Client: My target is a bacterial MmcQ-like protein: MDFQQLRRYCLAKPGAIEDFPFGDDTHVIKVGGKMFALLTEKEQIPHISLKGEPEFSELLRAQYDAVKPGYHLNKRHWNTAEMDGSLPEEEVKGWIDLSYQLVVKGLKKAVRDELLM

My starting antibody Fv is: VH: EVQLVESGGGLVQPGGSLRLSCAASGFTLSTYWMHWVRQAPGKGLEWVASIHTLADVAYYADSVKGRFTISADTSKNTAYLQMNSLRAEDTAVYYCARMSTAVGGTRVSLRLYWGQGTLVTVSS VL: DIQMTQSPSSLSASVGDRVTITCRASQSILSWPAWYQQKPGKAPKLLIYSATRLESGVPSRFSGSRSGTDFTLTISSLQPEDFATYYCQQTDLVTMPLTFGQGTKVEIK

Predicted starting complex, target first:
Amino acid sequence: MDFQQLRRYCLAKPGAIEDFPFGDDTHVIKVGGKMFALLTEKEQIPHISLKGEPEFSELLRAQYDAVKPGYHLNKRHWNTAEMDGSLPEEEVKGWIDLSYQLVVKGLKKAVRDELLM
Amino acid sequence: EVQLVESGGGLVQPGGSLRLSCAASGFTLSTYWMHWVRQAPGKGLEWVASIHTLADVAYYADSVKGRFTISADTSKNTAYLQMNSLRAEDTAVYYCARMSTAVGGTRVSLRLYWGQGTLVTVSS
Amino acid sequence: DIQMTQSPSSLSASVGDRVTITCRASQSILSWPAWYQQKPGKAPKLLIYSATRLESGVPSRFSGSRSGTDFTLTISSLQPEDFATYYCQQTDLVTMPLTFGQGTKVEIK
């Protein structure tokens, strides 16, 4: 997946919005005011940071060289995937789905209720 | 005004194929989740497939996976359901539905806008 | 996969009766169900969304409630135009499959 394909997939999640709190080069994708994806591009290679359950995040880092602990993020829950062509596209979509689900599940009831109006 | 018009239903023999169309007006189809839902005679509503064209993602019910393909033509603002290897149990009225919220909205409404339906009959 | 188990499958009632229809999710859900009314030969019509919110133009005798994984549609005083089939529907926010209850047919006693 290229950068725009990743971005469009993230933004198709219900209630997803794009923000630039760290400057134009860093795309933060939020739901209910909480980040579920962080997208950057370095030397034309996309990087996506995603939230996951700690045990699953650990398994992905063991299985894929292109998956590292999230830089400046809670390393138990956040991985960064380098889209260097080695990662299966359908699995990356699944990782985005899991990140979104985990973040929505963690929203306060009042926030989730307002999102789902 | 949002409108969805299904077409392409008819009588077909088992093992045959049919393509359903859902012509959309009043909105840009590629920026919404679009769904096909069917209802066998005298039975309940059953989800069939969903697509988001900009996200390049489609999902299918287990009962149709491998036989049906959902697609869209953005230039015609139309969604399609290609149905192959049809079976008697695929006999139903097929509805097209749109999710009420476009991509990028800060609030999500999971309400559906429905078309009128088109009848598919799979019979010897 | 989330299943929505709707009960009863049918009921007979008189005009003026209070009618209650229940839908149970097989597990905790992140988005709360909608309720649809369907008359023969017609597409479903939205009544309630987000478990409790009344759609514009729907009479106030319709209401929805939630307790855990149980969701309820109530018609406080049944009218002649309310004899129809009712469906609960849940949307998976992540993968967008729609899950319907099996329906409840409300018939004249």
């Amino acid at each position: 997946m290229d950068f725009q394909q990743l971005r469009r997939y993230c933004l198709a999640k219900p209630g997803a919005i794009e923000d630039f709190p760290f400057g134009d080069d860093t795309h933060v994708i939020k739901v209910g005011g909480k980040m579920f994806a962080l997208l950057t591009e370095k030397e034309q290679i996309p990087h996506i940071s995603l939230k996951g359950e700690p045990e699953f995040s650990e398994l992905l880092r063991a299985q894929y060289d292109a998956v590292k602990p999230g830089y400046h993020l809670n390393k138990r829950h956040w991985n960064t995937a380098e889209m260097d062509g080695s990662l299966p596209e359908e699995e990356v979509k699944g990782w985005i789905d899991l990140s979104y689900q985990l973040v929505v599940k963690g929203l306060k009831k009042a926030v989730r209720d307002e999102l789902l109006m | 005004e949002v409108q969805l018009v299904e077409s392409g239903g008819g009588l077909v023999q088992p093992g045959g194929s049919l393509r359903l169309s859902c012509a959309a007006s009043g909105f840009t189809l590629s920026t919404y989740w679009m769904h096909w839902v069917r209802q066998a005679p005298g039975k309940g509503l059953e989800w069939v497939a969903s697509i988001h064209t900009l996200a390049d993602v489609a999902y299918y019910a287990d009962s149709v996976k491998g036989r049906f393909t959902i697609s869209a033509d953005t230039s015609k603002n139309t969604a399609y359901l290609q149905m192959n290897s049809l079976r008697a149990e695929d006999t139903a009225v097929y509805y097209c539905a749109r999710m009420s919220t476009a991509v990028g909205g800060t609030r999500v409404s999971l309400r559906l806008y429905w078309g009128q339906g088109t009848l598919v009959t799979v019979s010897s | 996969d989330i299943q929505m188990t709707q009960s009863p499958s049918s009921l007979s009632a008189s005009v003026g009766d209070r009618v209650t229809i229940t839908c149970r999710a097989s597990q905790s859900i992140l988005s709360w169900p909608a309720w649809y009314q369907q008359k023969p030969g017609k597409a479903p019509k939205l009544l309630i969304y987000s478990a409790t919110r009344l759609e514009s133009g729907v009479p106030s005798r319709f209401s929805g409630s939630r307790s855990g994984t149980d969701f309820t549609l109530t018609i406080s005083s049944l009218q002649p135009e309310d004899f129809a089939t009712y469906y609960c529907q849940q949307t998976d926010l992540v993968t967008m499959p729609l899950t319907f209850g099996q329906g409840t047919k409300v018939e004249i006693k």

Where do they meet?

Consultant: None of these antibodies has been made or assayed, so structures and outcomes alike are predictions. Numbering runs sequentially along each chain. The site includes the target's A12 to P14 stretch, its helix from K93 to K105, and its tail, L115 to M117. VH CDR-H2 lies against target Y9 and A12, VH V108 bridges P14 and the tail, and VL L30 and V94 rest on the helix.

Client: Taking that as the reference, what about R to L at VL position 53 with T to D at VL position 95?

Consultant: This mutant underperforms badly in silico. In the reference, VL R53 in CDR-L2 leans on target M117, while VL T95 in CDR-L3 grazes target D97. The mutant has no reliable placement. Putting one acid beside another may contribute, but neither mutation is isolated.

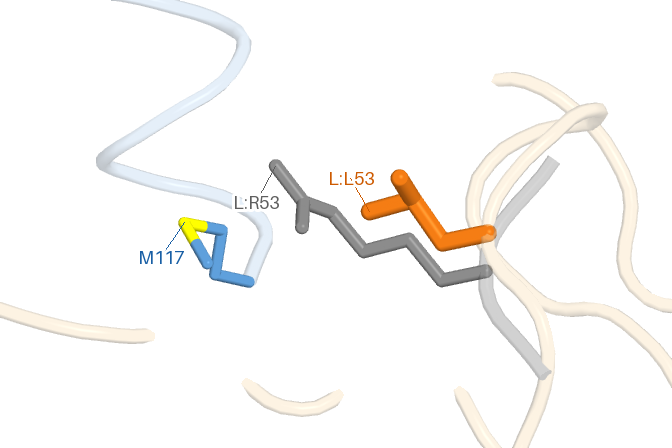
VL R to L at position 53 near target M117, with the old side chain gray, the new one orange and the target blue. Each close-up shows one of several predicted models, with close polar atoms joined by dashes; a bond that most other predictions lack is treated as absent in the text.

Client: And S to Y at VH position 109?

Consultant: It is predicted to bind much more weakly. This CDR-H3 serine only brushes target M117, and with tyrosine the binding geometry becomes uncertain. The loop may depend on serine's compact, hydroxyl-bearing side chain.

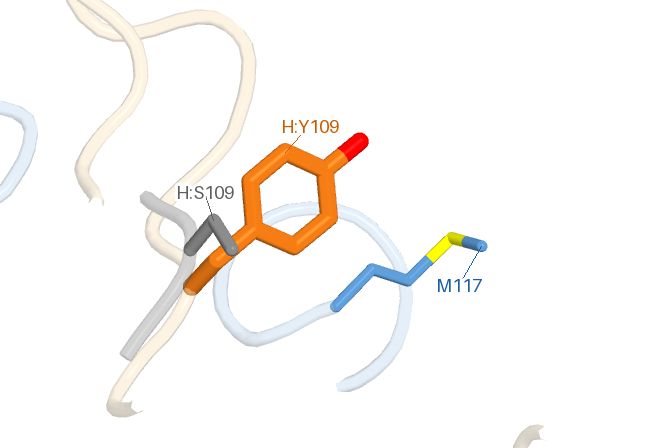
VH S to Y at position 109, beside target M117.

Client: What about S to E at VH position 109?

Consultant: That is expected to hurt greatly too. No dependable arrangement replaces the light touch on target M117. Since an aromatic and an acid both fare poorly, I infer that serine matters to the loop itself.

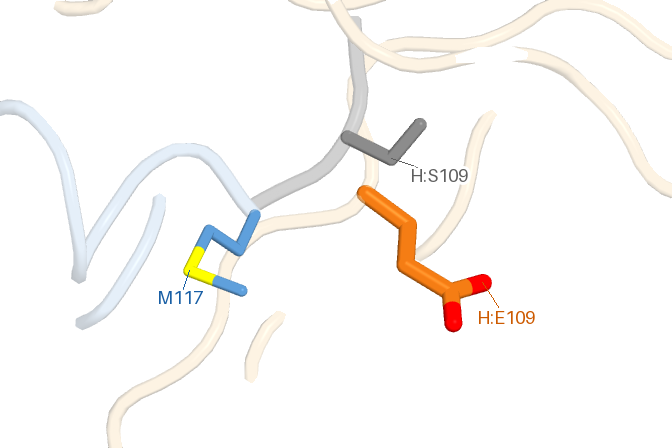
VH S to E at position 109, beside target M117.

Client: How about L to I at VH position 54 with S to Y at VH position 109?

Consultant: The pair is predicted to destabilize the complex severely. VH L54 in CDR-H2 skims target R8 and VH S109 skims M117, but their replacements cannot be placed with confidence. The tyrosine is damaging alone, so this says little about isoleucine.

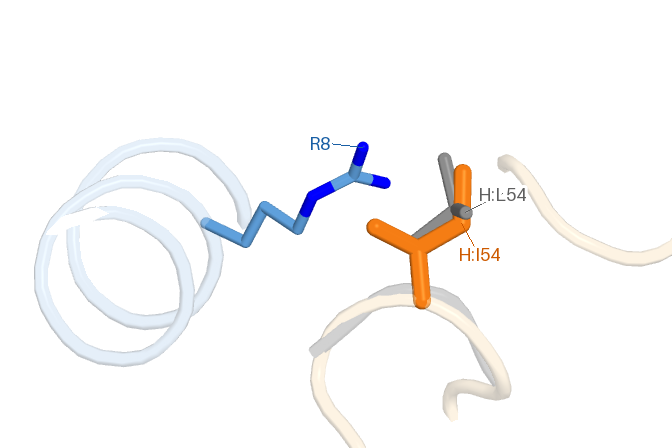
VH L to I at position 54 near target R8, overlaid on the reference pose.

Client: And V to W at VH position 108 with S to M at VL position 31?

Consultant: This mutant underperforms by a wide margin in silico. VH V108 in CDR-H3 nestles among target P14, L115 and L116 and shares a backbone hydrogen bond with L115. VL S31 in CDR-L1 just reaches L116. The new contacts are uncertain. Larger side chains could crowd the target's tail, though I cannot apportion blame.

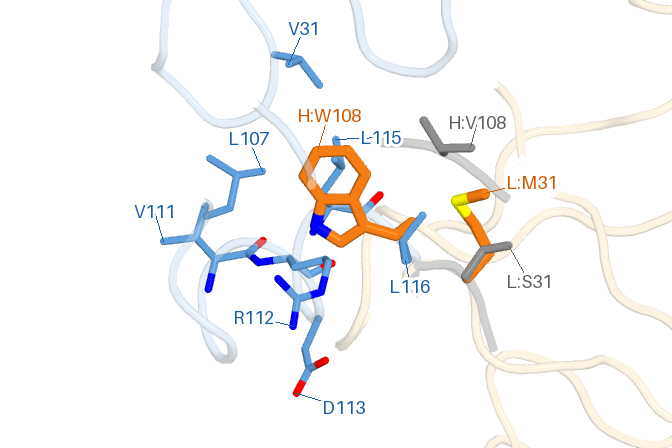
VH V to W at position 108 and VL S to M at position 31, overlaid on the reference pose near target residues including R112, D113, L115 and L116.

Client: What does D to S at VH position 56 do?

Consultant: It is expected to hurt considerably. VH D56 in CDR-H2 hydrogen-bonds to target K93 through its own backbone, and the mutant has no trustworthy bound structure. Serine could make the same bond, so that contact does not explain the loss.

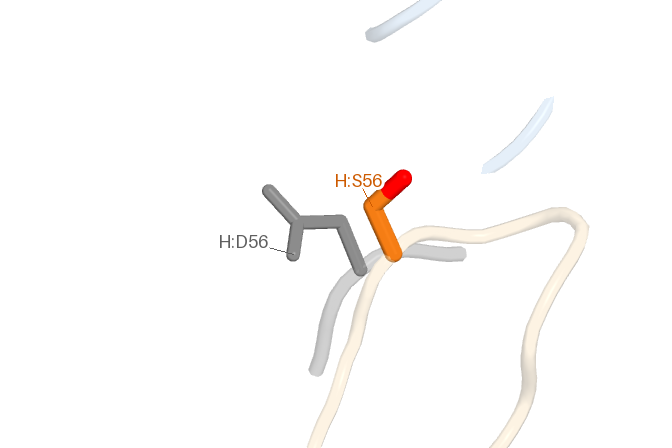
VH D to S at position 56, with no target residue close enough to draw.

Client: What about S to G at VH position 109 with Y to Q at VL position 49?

Consultant: This mutant is predicted to bind far more weakly. VH S109 and the framework residue VL Y49 both lightly touch target M117, and where their replacements sit is unclear. Glycine might loosen CDR-H3, or the lost ring might matter; the two cannot be separated.

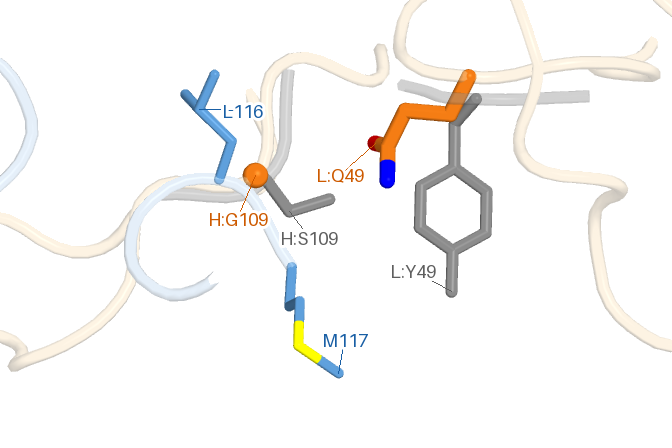
VH S to G at position 109 and VL Y to Q at position 49, near target L116 and M117.

Client: And L to D at VH position 54?

Consultant: It is predicted to bind more tightly and becomes the reference. Like leucine, aspartate only grazes target R8, but a negative charge plausibly suits that arginine better. The gain comes despite losses elsewhere: the VH Y59 hydrogen bond to target Y9, and packing of VH V103 against target A12 and VL L30 against target V104.

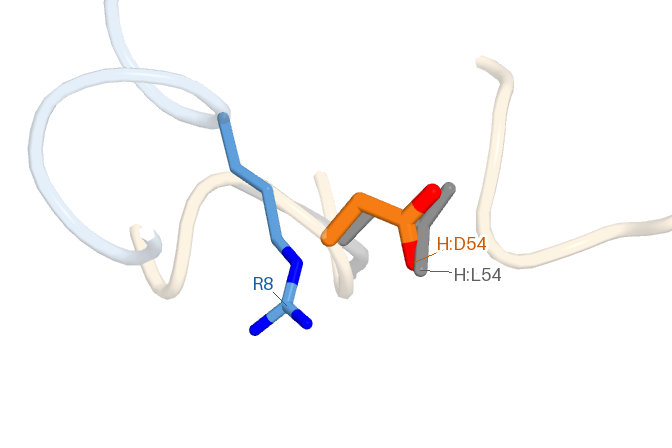
VH L to D at position 54, beside target R8.

Client: How about S to T at VL position 31?

Consultant: It is expected to hurt, so serine stays. Threonine's extra methyl turns a glancing contact with target L116 into packing, and VL Y49 settles against target M117. These added contacts do not account for the decline.

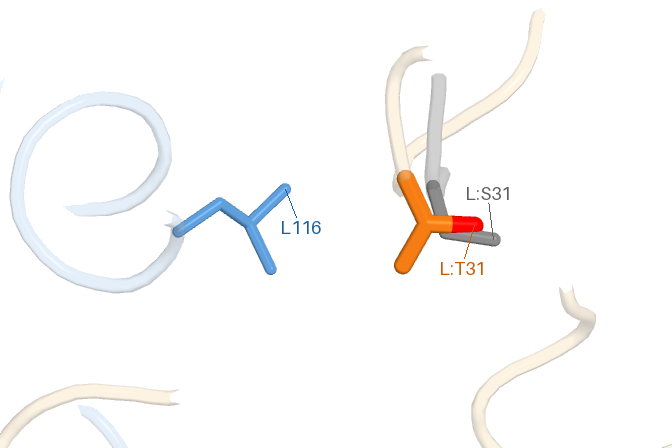
VL S to T at position 31, beside target L116.

Client: What about G to T at VH position 105 with T to P at VH position 106?

Consultant: The pair outperforms in silico and joins VH D54 in the reference. In CDR-H3, position 105 skims target G15, A16 and I17 before and after. At position 106, proline trades threonine's faint contact with target L115 for packing against I17. That nonpolar contact and a stiffer loop may help, but neither mutation can be credited alone.

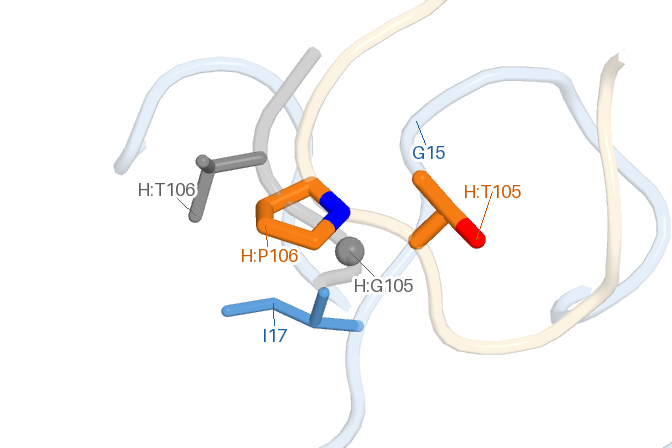
VH G to T at position 105 and T to P at position 106, near target G15 and I17.

Client: And S to T at VL position 31 on this reference?

Consultant: It again underperforms in silico. Here threonine, like serine, only brushes target L116, while VH V103 regains its packing against target A12. Losses in both backgrounds suggest that a branched side chain fits poorly.

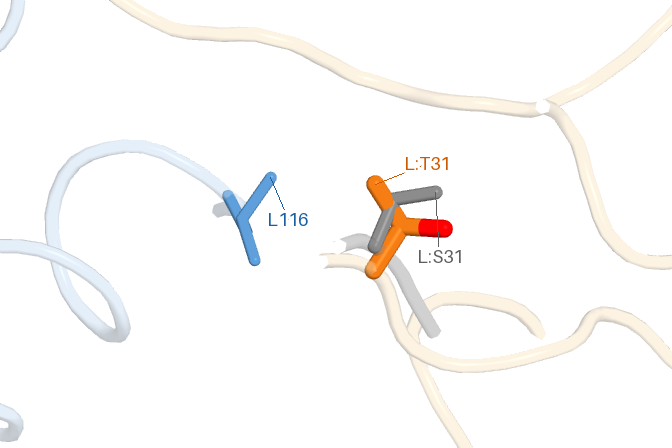
VL S to T at position 31, next to target L116.

Client: What does D to H at VH position 54 do?

Consultant: It is predicted to destabilize the complex sharply. In the current reference, the VH D54 backbone hydrogen-bonds to target R8; with histidine, no convincing bound arrangement emerges. This fits a preference for a small acid beside the arginine.

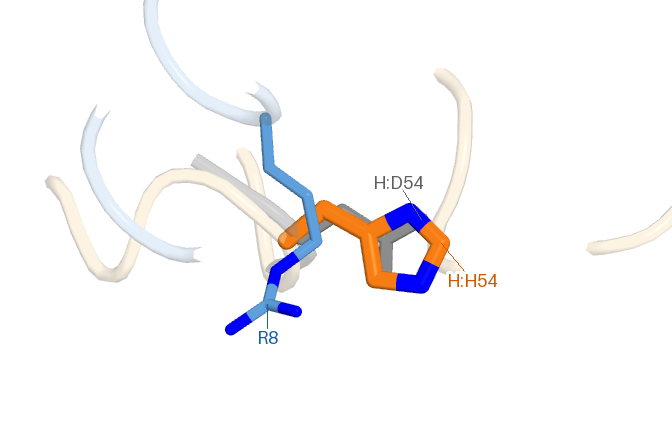
VH D to H at position 54 near target R8, overlaid on the reference pose.

Client: And L to V at VL position 93?

Consultant: That is expected to hurt a great deal. This CDR-L3 leucine presses against target P14 and Y100, whereas valine scarcely reaches them or L116, probably because it is shorter. VH R107 also loses its salt bridge to target E114, although VH V108 gains a backbone hydrogen bond with target M117.

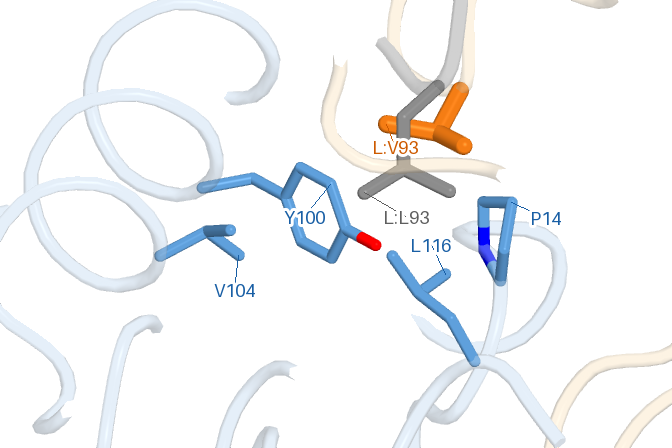
VL L to V at position 93, among target P14, Y100, V104 and L116.

Client: How about T to S at VH position 53?

Consultant: Predicted binding is essentially unchanged, and the reference keeps threonine. Neither residue makes lasting contact with the target from this CDR-H2 position, so the methyl seems dispensable.

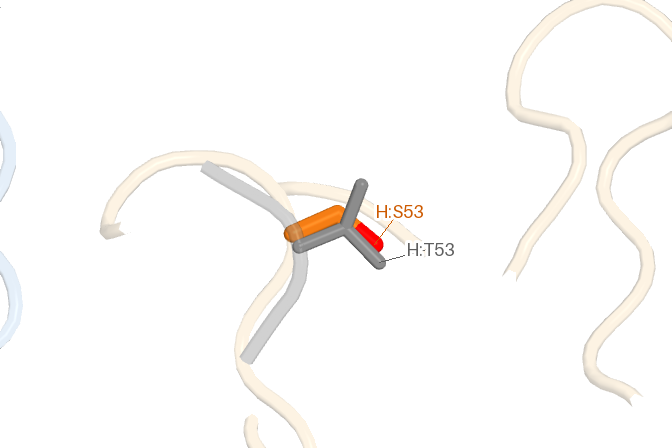
VH T to S at position 53, with no target residue close enough to draw.

Client: And P to I at VL position 97?

Consultant: It is predicted to bind much more tightly and becomes the reference. Neither residue steadily touches the target, so contacts offer no explanation. Replacing proline may let CDR-L3 present its neighboring side chains better.

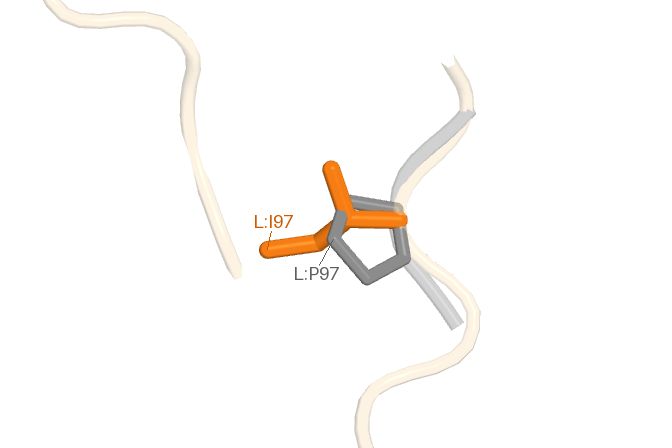
VL P to I at position 97, with no target residue close enough to draw.

Client: Which design comes out best?

Consultant: The one carrying VH D54, T105 and P106 with VL I97, which far outperforms the start in silico and has a confidently modelled interface: VH: EVQLVESGGGLVQPGGSLRLSCAASGFTLSTYWMHWVRQAPGKGLEWVASIHTDADVAYYADSVKGRFTISADTSKNTAYLQMNSLRAEDTAVYYCARMSTAVGTPRVSLRLYWGQGTLVTVSS VL: DIQMTQSPSSLSASVGDRVTITCRASQSILSWPAWYQQKPGKAPKLLIYSATRLESGVPSRFSGSRSGTDFTLTISSLQPEDFATYYCQQTDLVTMILTFGQGTKVEIK

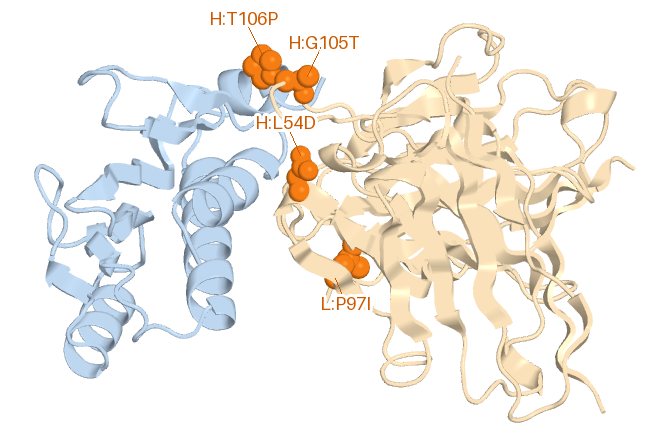
The final complex, with the target pale blue, the binder pale orange and the mutated side chains as orange spheres.

Client: What does this target want from a binder?

Consultant: The predictions favor nonpolar side chains around target P14 and L116, notably VH V108 and VL L93, with VL L30 and V94 on the helix and VH V57 against target Y9. The target's tail is held by VH V108 backbone hydrogen bonds and the VH R107 salt bridge to E114. They also favor aspartate at VH 54 near target R8, the VH T105 and P106 pair by target I17, and isoleucine at VL 97. They argue against replacing VH S109 or D56, shortening VL L93, or enlarging VL S31.